# Fitting an antibody Fv to a helical face of ribonuclease VapC

This site on ribonuclease VapC from Pseudomonadota posed a mixed chemical problem. Its helices and loops set nonpolar side chains beside polar and charged ones, so a binder had to cover greasy surface without stranding groups that need water or a hydrogen-bond partner.

Target sequence: MPSLDTNVLVRWLVADDATQADRVLALLAQAQRRGEPLWVPVTVVLELEWVLRSRYGYRRAQILMALDALLQTRELAWQHEAAVEEALWRCRRDEAPDFADCLHLALAAQAGQTPWWTFDRRAARADPARWLAAPSTDDA

Starting Fv: VH: QVQLVQSGAEVKKPGASVKVSCKAFGYNWTFYFMHWVRQAPGQGLEWVGWILISTGKTNYAQKFQGRVTMTRDTSISTAYMELSRLRSDDTAVYYCARSLLLKLELDIWGQGTMVTVSS VL: DIQMTQSPSSVSASVGDRVTIACRASESIDNPLNWYQQRPGKAPQLLIYAASTLQSGVPSRFSGSGSGTDFTLTINSLQPEDFATYYCQQDYTYRFTFGGGTKLEIK

Modelled complex:
Amino acid sequence: MPSLDTNVLVRWLVADDATQADRVLALLAQAQRRGEPLWVPVTVVLELEWVLRSRYGYRRAQILMALDALLQTRELAWQHEAAVEEALWRCRRDEAPDFADCLHLALAAQAGQTPWWTFDRRAARADPARWLAAPSTDDA
Amino acid sequence: QVQLVQSGAEVKKPGASVKVSCKAFGYNWTFYFMHWVRQAPGQGLEWVGWILISTGKTNYAQKFQGRVTMTRDTSISTAYMELSRLRSDDTAVYYCARSLLLKLELDIWGQGTMVTVSS
Amino acid sequence: DIQMTQSPSSVSASVGDRVTIACRASESIDNPLNWYQQRPGKAPQLLIYAASTLQSGVPSRFSGSGSGTDFTLTINSLQPEDFATYYCQQDYTYRFTFGGGTKLEIK
Repeated sequence: MPSLDTNVLVRWLVADDATQADRVLALLAQAQRRGEPLWVPVTVVLELEWVLRSRYGYRRAQILMALDALLQTRELAWQHEAAVEEALWRCRRDEAPDFADCLHLALAAQAGQTPWWTFDRRAARADPARWLAAPSTDDA
Repeated sequence: QVQLVQSGAEVKKPGASVKVSCKAFGYNWTFYFMHWVRQAPGQGLEWVGWILISTGKTNYAQKFQGRVTMTRDTSISTAYMELSRLRSDDTAVYYCARSLLLKLELDIWGQGTMVTVSS
Repeated sequence: DIQMTQSPSSVSASVGDRVTIACRASESIDNPLNWYQQRPGKAPQLLIYAASTLQSGVPSRFSGSGSGTDFTLTINSLQPEDFATYYCQQDYTYRFTFGGGTKLEIK
């Protein structure tokens, strides 16, 4: 099963280079004909969100819609798909943290590696996240 | 050649329904919205709604909620807008127009479909 | 929904003139503001997106500016083909709205 780099997904979604976008479409058509999906590492998912937000300036709602549309694409297979789905679901809730924190939390929860410690107060509102407080004076 | 080709003019009576088609040519439409925009004679542009081709998810302007249905048939690259319980003030040219999921400007428009609602 | 108010509703001008068309959003939108030109009997055509970026193939005499609530389209040195109706449209939300249009007529 072949795998994809972030910039391949960017060319498909943003379509800012017509030649490369056509090559991506050809690759996807080949994957469909062979019945063998293209694999996306979870680190690429994280990088894709960052690139769309930081390099291209897309809004949160746009990025979440793009990630959801990619997740529903038959030609793609995802490392830790359930955690990526949970991260999207968490990210749509009121007062949710950024996507990266939602994904980190989802991965930790899926792996049973909890609590997930953070300095992000919004992220700490949902189990199993926990805000890292100053040590108790009893511990000093 | 990227283009959107719409179905022909329709004449309908009040209370009927109309279904307008929009066929996409020359691009992979998967990560595009198909929007529908109407224009009554002598009037401005009015957004009706969109459908996301990849998922079939829709979003409609409040005014049309409950009367409009947008669908697509991916096997023939065709989007549809159906408007029910037609009134005379639904007389308009109905355009389809595309936008990318991440670039929301309407860069390619269909030629328009005149829908006339009269007794 | 965000309402878009365009002014003026019509303007008369001569070839060579400079024309400015205003568009105001009912609430602050960053820069997702698009401009369309519609010639009589034709579908609209995209001129400008993201407030100030010209669509490919659009002449440099067209320019857009603004952010937040107040946006303008400027046409420097009008040509005969520029006599049309112009619409602004916000895509800040996924519930699009258009301005009422500005008809640019030959004087």

All structures and binding outcomes here were computed, not measured. The prefixes H: and L: mark the binder's heavy and light chains, and unprefixed residues belong to the target. Numbering is sequential along each chain. Each mutant was made from, and compared with, the best design so far, called the incumbent.

## 1. H:leucine 102 to tyrosine

Changing H:leucine 102 to tyrosine greatly diminished predicted binding. This CDR-H3 leucine had nestled among target Leu13, Leu52, Tyr58, Gln62 and Ala66, with a backbone hydrogen bond to Gln62. The mutant could not be placed reliably, which suggested that the pocket had no room for a long ring with a polar tip.

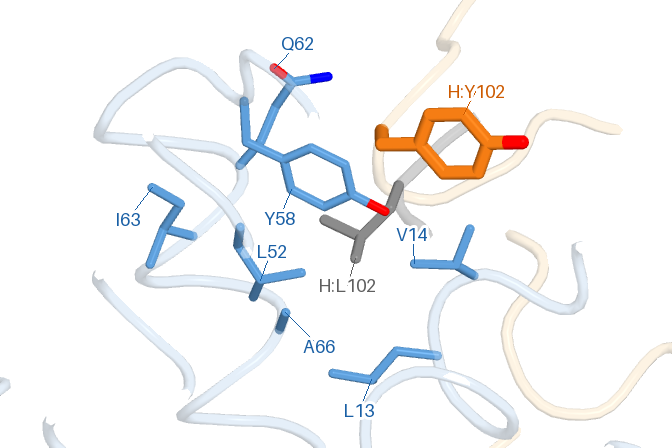
H:leucine 102 (gray) to tyrosine (orange), with target residues in blue, including Leu13, Leu52, Tyr58 and Gln62. Throughout, dashed lines are the polar contacts of just the one model drawn; the text follows the consensus of the predictions, so the two can differ.

## 2. H:leucine 101 and H:leucine 102 to isoleucine

Changing both H:leucine 101 and H:leucine 102 to isoleucine left the modelled hold about as it was, and the incumbent stayed. H:Ile101 kept Met65 and Ala66 and added Ala69, while H:Ile102 traded Ala66 for Ile63. Elsewhere, H:Phe31 lost Leu13, Ala69 and Leu70. Rebranching these side chains at the same size apparently redistributed the packing without net benefit.

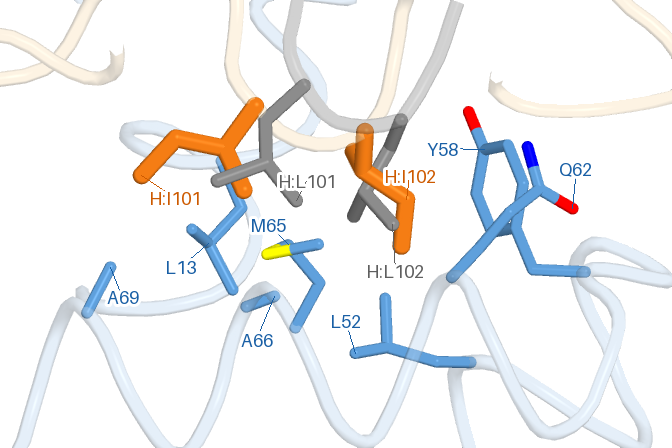
H:leucine 101 and H:leucine 102 to isoleucine, with target Leu13, Tyr58, Met65 and Ala69.

## 3. H:lysine 103 to glutamine

Against the incumbent, H:lysine 103 to glutamine was predicted to bind better, and it was carried forward. Both side chains only grazed Val14 and Tyr58 from CDR-H3, so the contacts did not explain the gain. Removing a charge beside nonpolar surface may have helped.

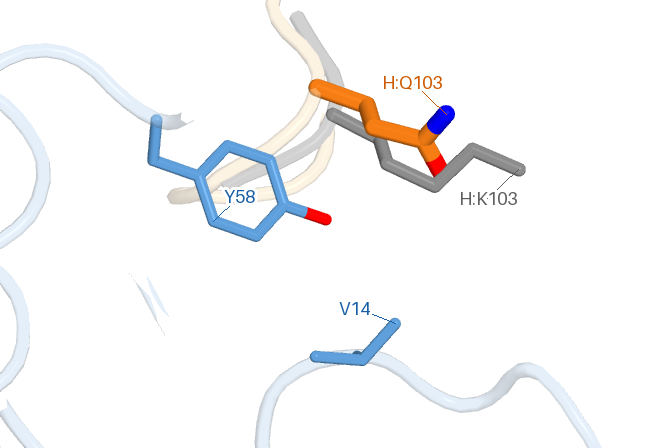
H:lysine 103 to glutamine, with target Val14 and Tyr58.

## 4. H:leucine 101 to tyrosine, L:proline 32 to glutamate

This mutant paired H:leucine 101 to tyrosine with L:proline 32 to glutamate, and computed binding fell. H:Tyr101 left Met65 and Ala66 for Trp12, Leu13 and Ala69. The binder shifted, and H:Phe31 exchanged Leu13 and Ala69 for Leu28 and Thr73, as though displaced by the new ring. In CDR-L1, where proline had only brushed Arg59, L:Glu32 formed a salt bridge to it and a hydrogen bond to Gln62. Attractive new bonds thus did not guarantee a gain, though neither change could be blamed alone.

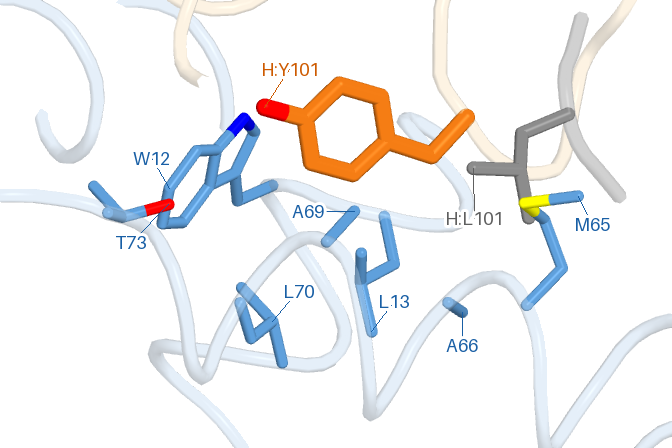
H:leucine 101 to tyrosine, with target Trp12, Leu13, Met65 and Ala69.

## 5. H:glutamine 103 to tyrosine

Changing H:glutamine 103 to tyrosine left the predicted grip far looser. Glutamine had skimmed Val14 and Tyr58, whereas tyrosine gave no dependable complex. A position that accepted flexible lysine and glutamine may have been too confined for a rigid ring.

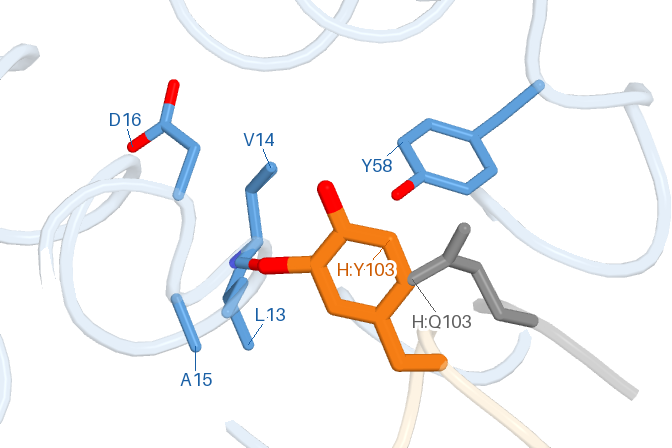
H:glutamine 103 to tyrosine, with target Val14, Ala15 and Tyr58.

## 6. L:arginine 95 to proline

The prediction for L:arginine 95 to proline came out worse than the incumbent's. Neither residue touched the target steadily, so the effect was probably indirect, perhaps through proline restricting the CDR-L3 backbone. H:Lys57 gained a salt bridge to Asp68, but H:Asn28 lost Leu25, H:Leu101 lost Met65, and H:Leu102 lost its backbone hydrogen bond to Gln62.

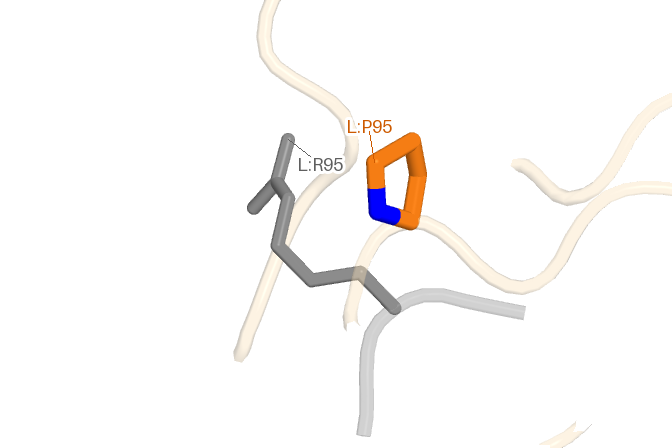
L:arginine 95 to proline, with the old binder laid onto the new pose and no target residue close enough to draw.

## 7. L:tyrosine 94 to tryptophan

Changing L:tyrosine 94 to tryptophan enhanced predicted binding, and this mutant became the incumbent. Both CDR-L3 rings lay against Ala61, Gln62 and Met65. Although L:Tyr92 stopped packing against Arg59, H:Lys57 reached Met65, H:Leu104 reached Gln62, and H:Leu101 gained a backbone hydrogen bond to Gln62. The broader indole may have helped seat the heavy-chain loops.

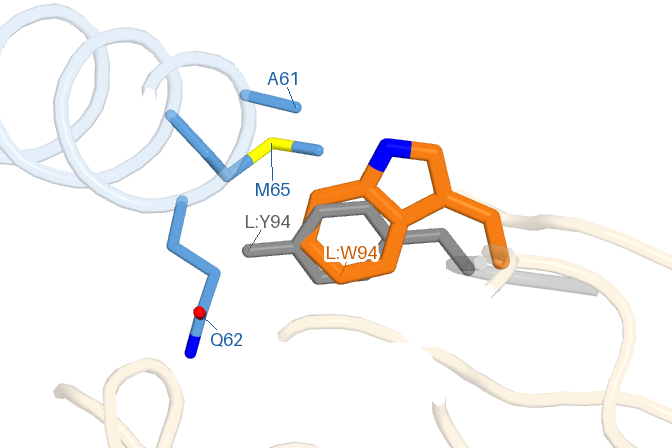
L:tyrosine 94 to tryptophan, with target Ala61, Gln62 and Met65.

## 8. H:leucine 102 to asparagine, L:tyrosine 92 to glutamate

Together, H:leucine 102 to asparagine and L:tyrosine 92 to glutamate made the modelled hold much weaker. The leucine had rested against Leu13, Tyr58 and Gln62, and the tyrosine had made a backbone hydrogen bond to Arg59. No trustworthy arrangement emerged for the mutant. A polar amide in a largely nonpolar pocket was a plausible cause, but the glutamate's share was unknown.

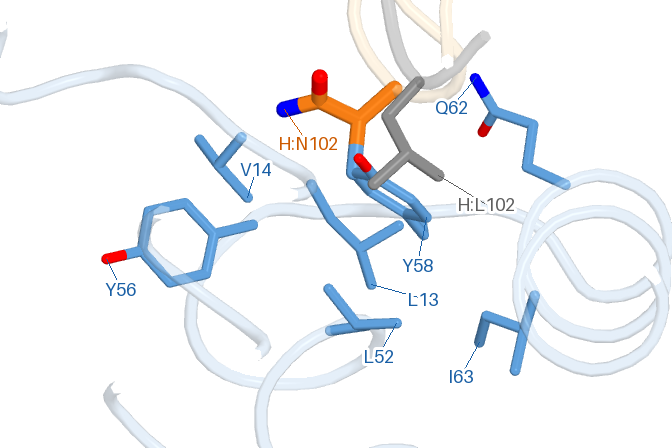
H:leucine 102 to asparagine, with target Leu13, Leu52, Tyr58 and Gln62.

## 9. H:phenylalanine 31 to tryptophan

Relative to the incumbent, H:phenylalanine 31 to tryptophan was computed to bind far worse. This CDR-H1 phenylalanine had fitted among Trp12, Leu13, Ala69 and Leu70. Tryptophan met only Trp12 and Thr73, and H:Asn28, H:Leu52 and H:Thr55 also lost packing. The larger ring probably could not enter the same recess.

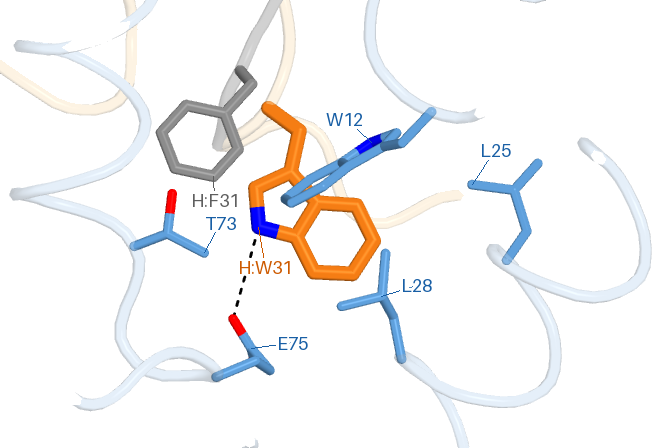
H:phenylalanine 31 to tryptophan, with the old binder laid onto the new pose beside target Trp12, Leu25 and Thr73.

## 10. L:proline 32 to leucine

Changing L:proline 32 to leucine left predicted binding essentially unaffected, so proline stayed. Leucine packed against Arg59, which proline had scarcely reached, and H:Phe33 gained Met65. However, L:Asp91 lost its salt bridge to Arg59 and H:Leu104 lost Gln62, so gains and losses may have cancelled.

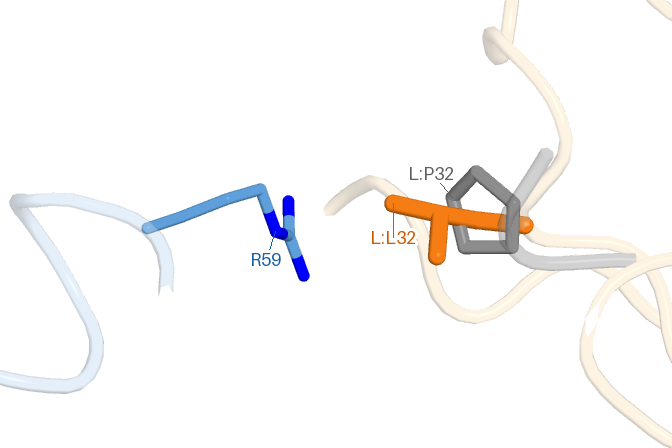
L:proline 32 to leucine, with target Arg59.

## 11. H:leucine 100 to aspartate

Changing H:leucine 100 to aspartate sharply loosened the expected hold. This CDR-H3 leucine had covered Val14, and the mutant had no credible bound structure. Burying a carboxylate against valine would cost it water and offer no polar partner, which probably explained the loss.

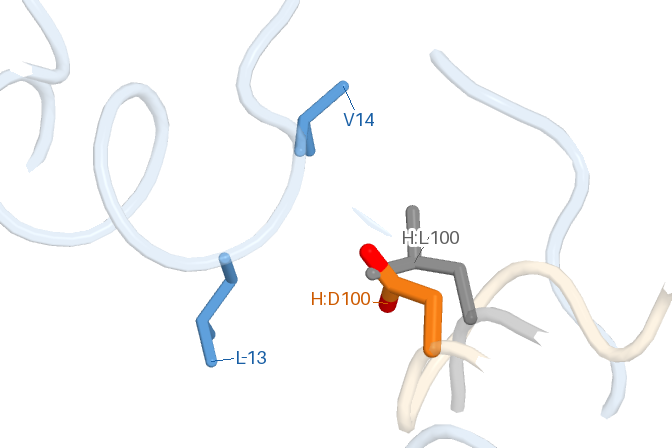
H:leucine 100 to aspartate, with target Leu13 and Val14.

## 12. H:phenylalanine 31 to arginine

The mutant carrying H:phenylalanine 31 to arginine fell far below the incumbent in predicted binding. The ring had occupied the patch formed by Trp12, Leu13, Ala69 and Leu70, but with arginine the binder's placement was uncertain. That nonpolar patch presumably had little to offer a buried charge.

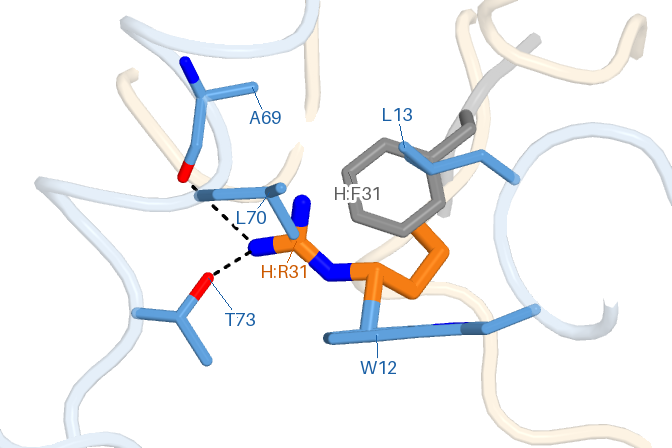
H:phenylalanine 31 to arginine, with target Trp12, Leu13, Ala69 and Leu70.

## 13. H:methionine 34 to isoleucine, L:arginine 95 to proline

Combining H:methionine 34 to isoleucine with L:arginine 95 to proline strengthened computed binding, and both changes were kept. Neither position made steady target contact before or after, so they probably acted through loop shape. H:Phe33 gained Met65, H:Leu102 gained Ile63, and H:Gln103 settled against Tyr58. Meanwhile, H:Leu52 and H:Lys57 left Met65, and H:Leu102 lost its backbone hydrogen bond to Gln62. The proline alone had been unfavorable in mutant 6, so its effect may have depended on H:Ile34 or L:Trp94, or the isoleucine may simply have outweighed it.

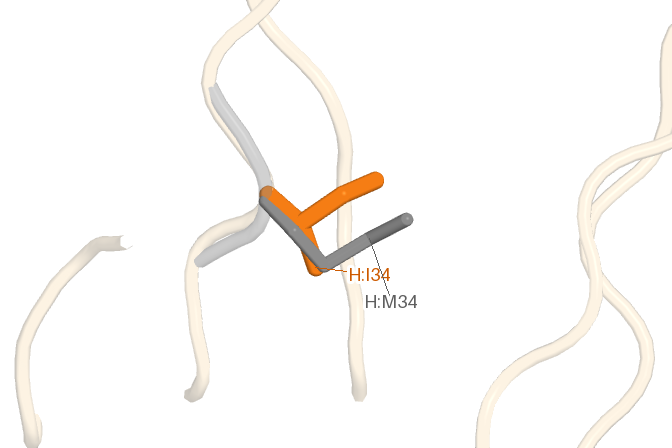
H:methionine 34 to isoleucine, with no target residue close enough to draw.

## 14. H:phenylalanine 31 to tyrosine

Changing H:phenylalanine 31 to tyrosine left the modelled grip much looser. The ring abandoned Trp12, Leu13, Ala69 and Leu70 for Ala15, Ala21 and Leu25, with a hydrogen bond to Asp22. The binder shifted, moving H:Phe33 and H:Trp50 from Met65 to Ala69. The added hydroxyl seemed too polar or too bulky for the original recess.

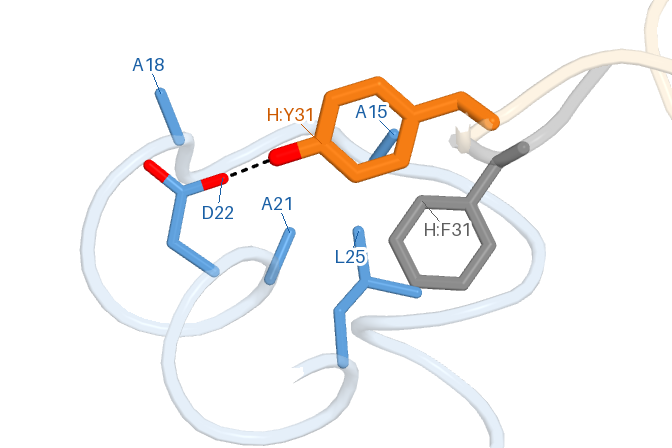
H:phenylalanine 31 to tyrosine, with the old binder laid onto the new pose beside target Ala15, Ala21, Asp22 and Leu25.

## The resulting design and what VapC wanted

Mutant 13 was the best overall, with a confidently modelled interface and far better predicted binding than the start. It carried H:Ile34, H:Gln103, L:Trp94 and L:Pro95.

Final Fv: VH: QVQLVQSGAEVKKPGASVKVSCKAFGYNWTFYFIHWVRQAPGQGLEWVGWILISTGKTNYAQKFQGRVTMTRDTSISTAYMELSRLRSDDTAVYYCARSLLLQLELDIWGQGTMVTVSS VL: DIQMTQSPSSVSASVGDRVTIACRASESIDNPLNWYQQRPGKAPQLLIYAASTLQSGVPSRFSGSGSGTDFTLTINSLQPEDFATYYCQQDYTWPFTFGGGTKLEIK

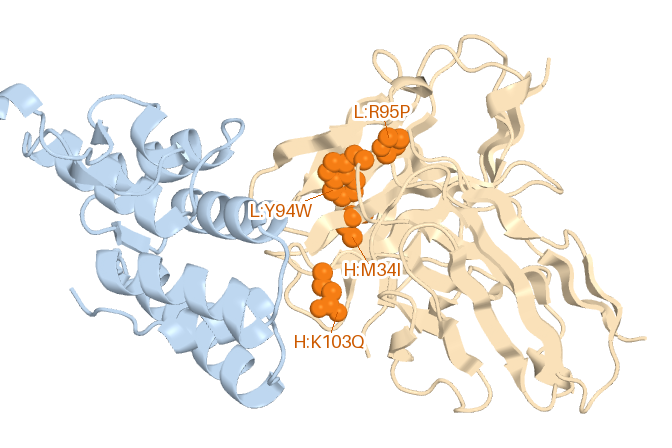
The final complex, with the target pale blue, the binder pale orange and side chains that differ from the start as orange spheres.

The predictions favored a closely fitted nonpolar core. That meant H:Phe31 against Trp12, Leu13, Ala69 and Leu70, and aliphatic side chains in CDR-H3: H:Leu100 on Val14, H:Leu101 on Met65 and Ala66, and H:Leu102 in the pocket by Leu13, Leu52 and Tyr58. H:Phe33 and H:Trp50 also covered Met65, while salt bridges joined H:Lys57 to Asp68 and L:Asp91 to Arg59.

Around that core, the predictions preferred neutral, flexible H:Gln103 and the larger ring of L:Trp94, although that ring was not among the final model's main contacts. H:Ile34 and L:Pro95 were supported only as a pair. The predictions argued against charge at H:31 or H:100, tyrosine at H:102 or H:103, and any enlargement of the H:Phe31 ring, even by a hydroxyl.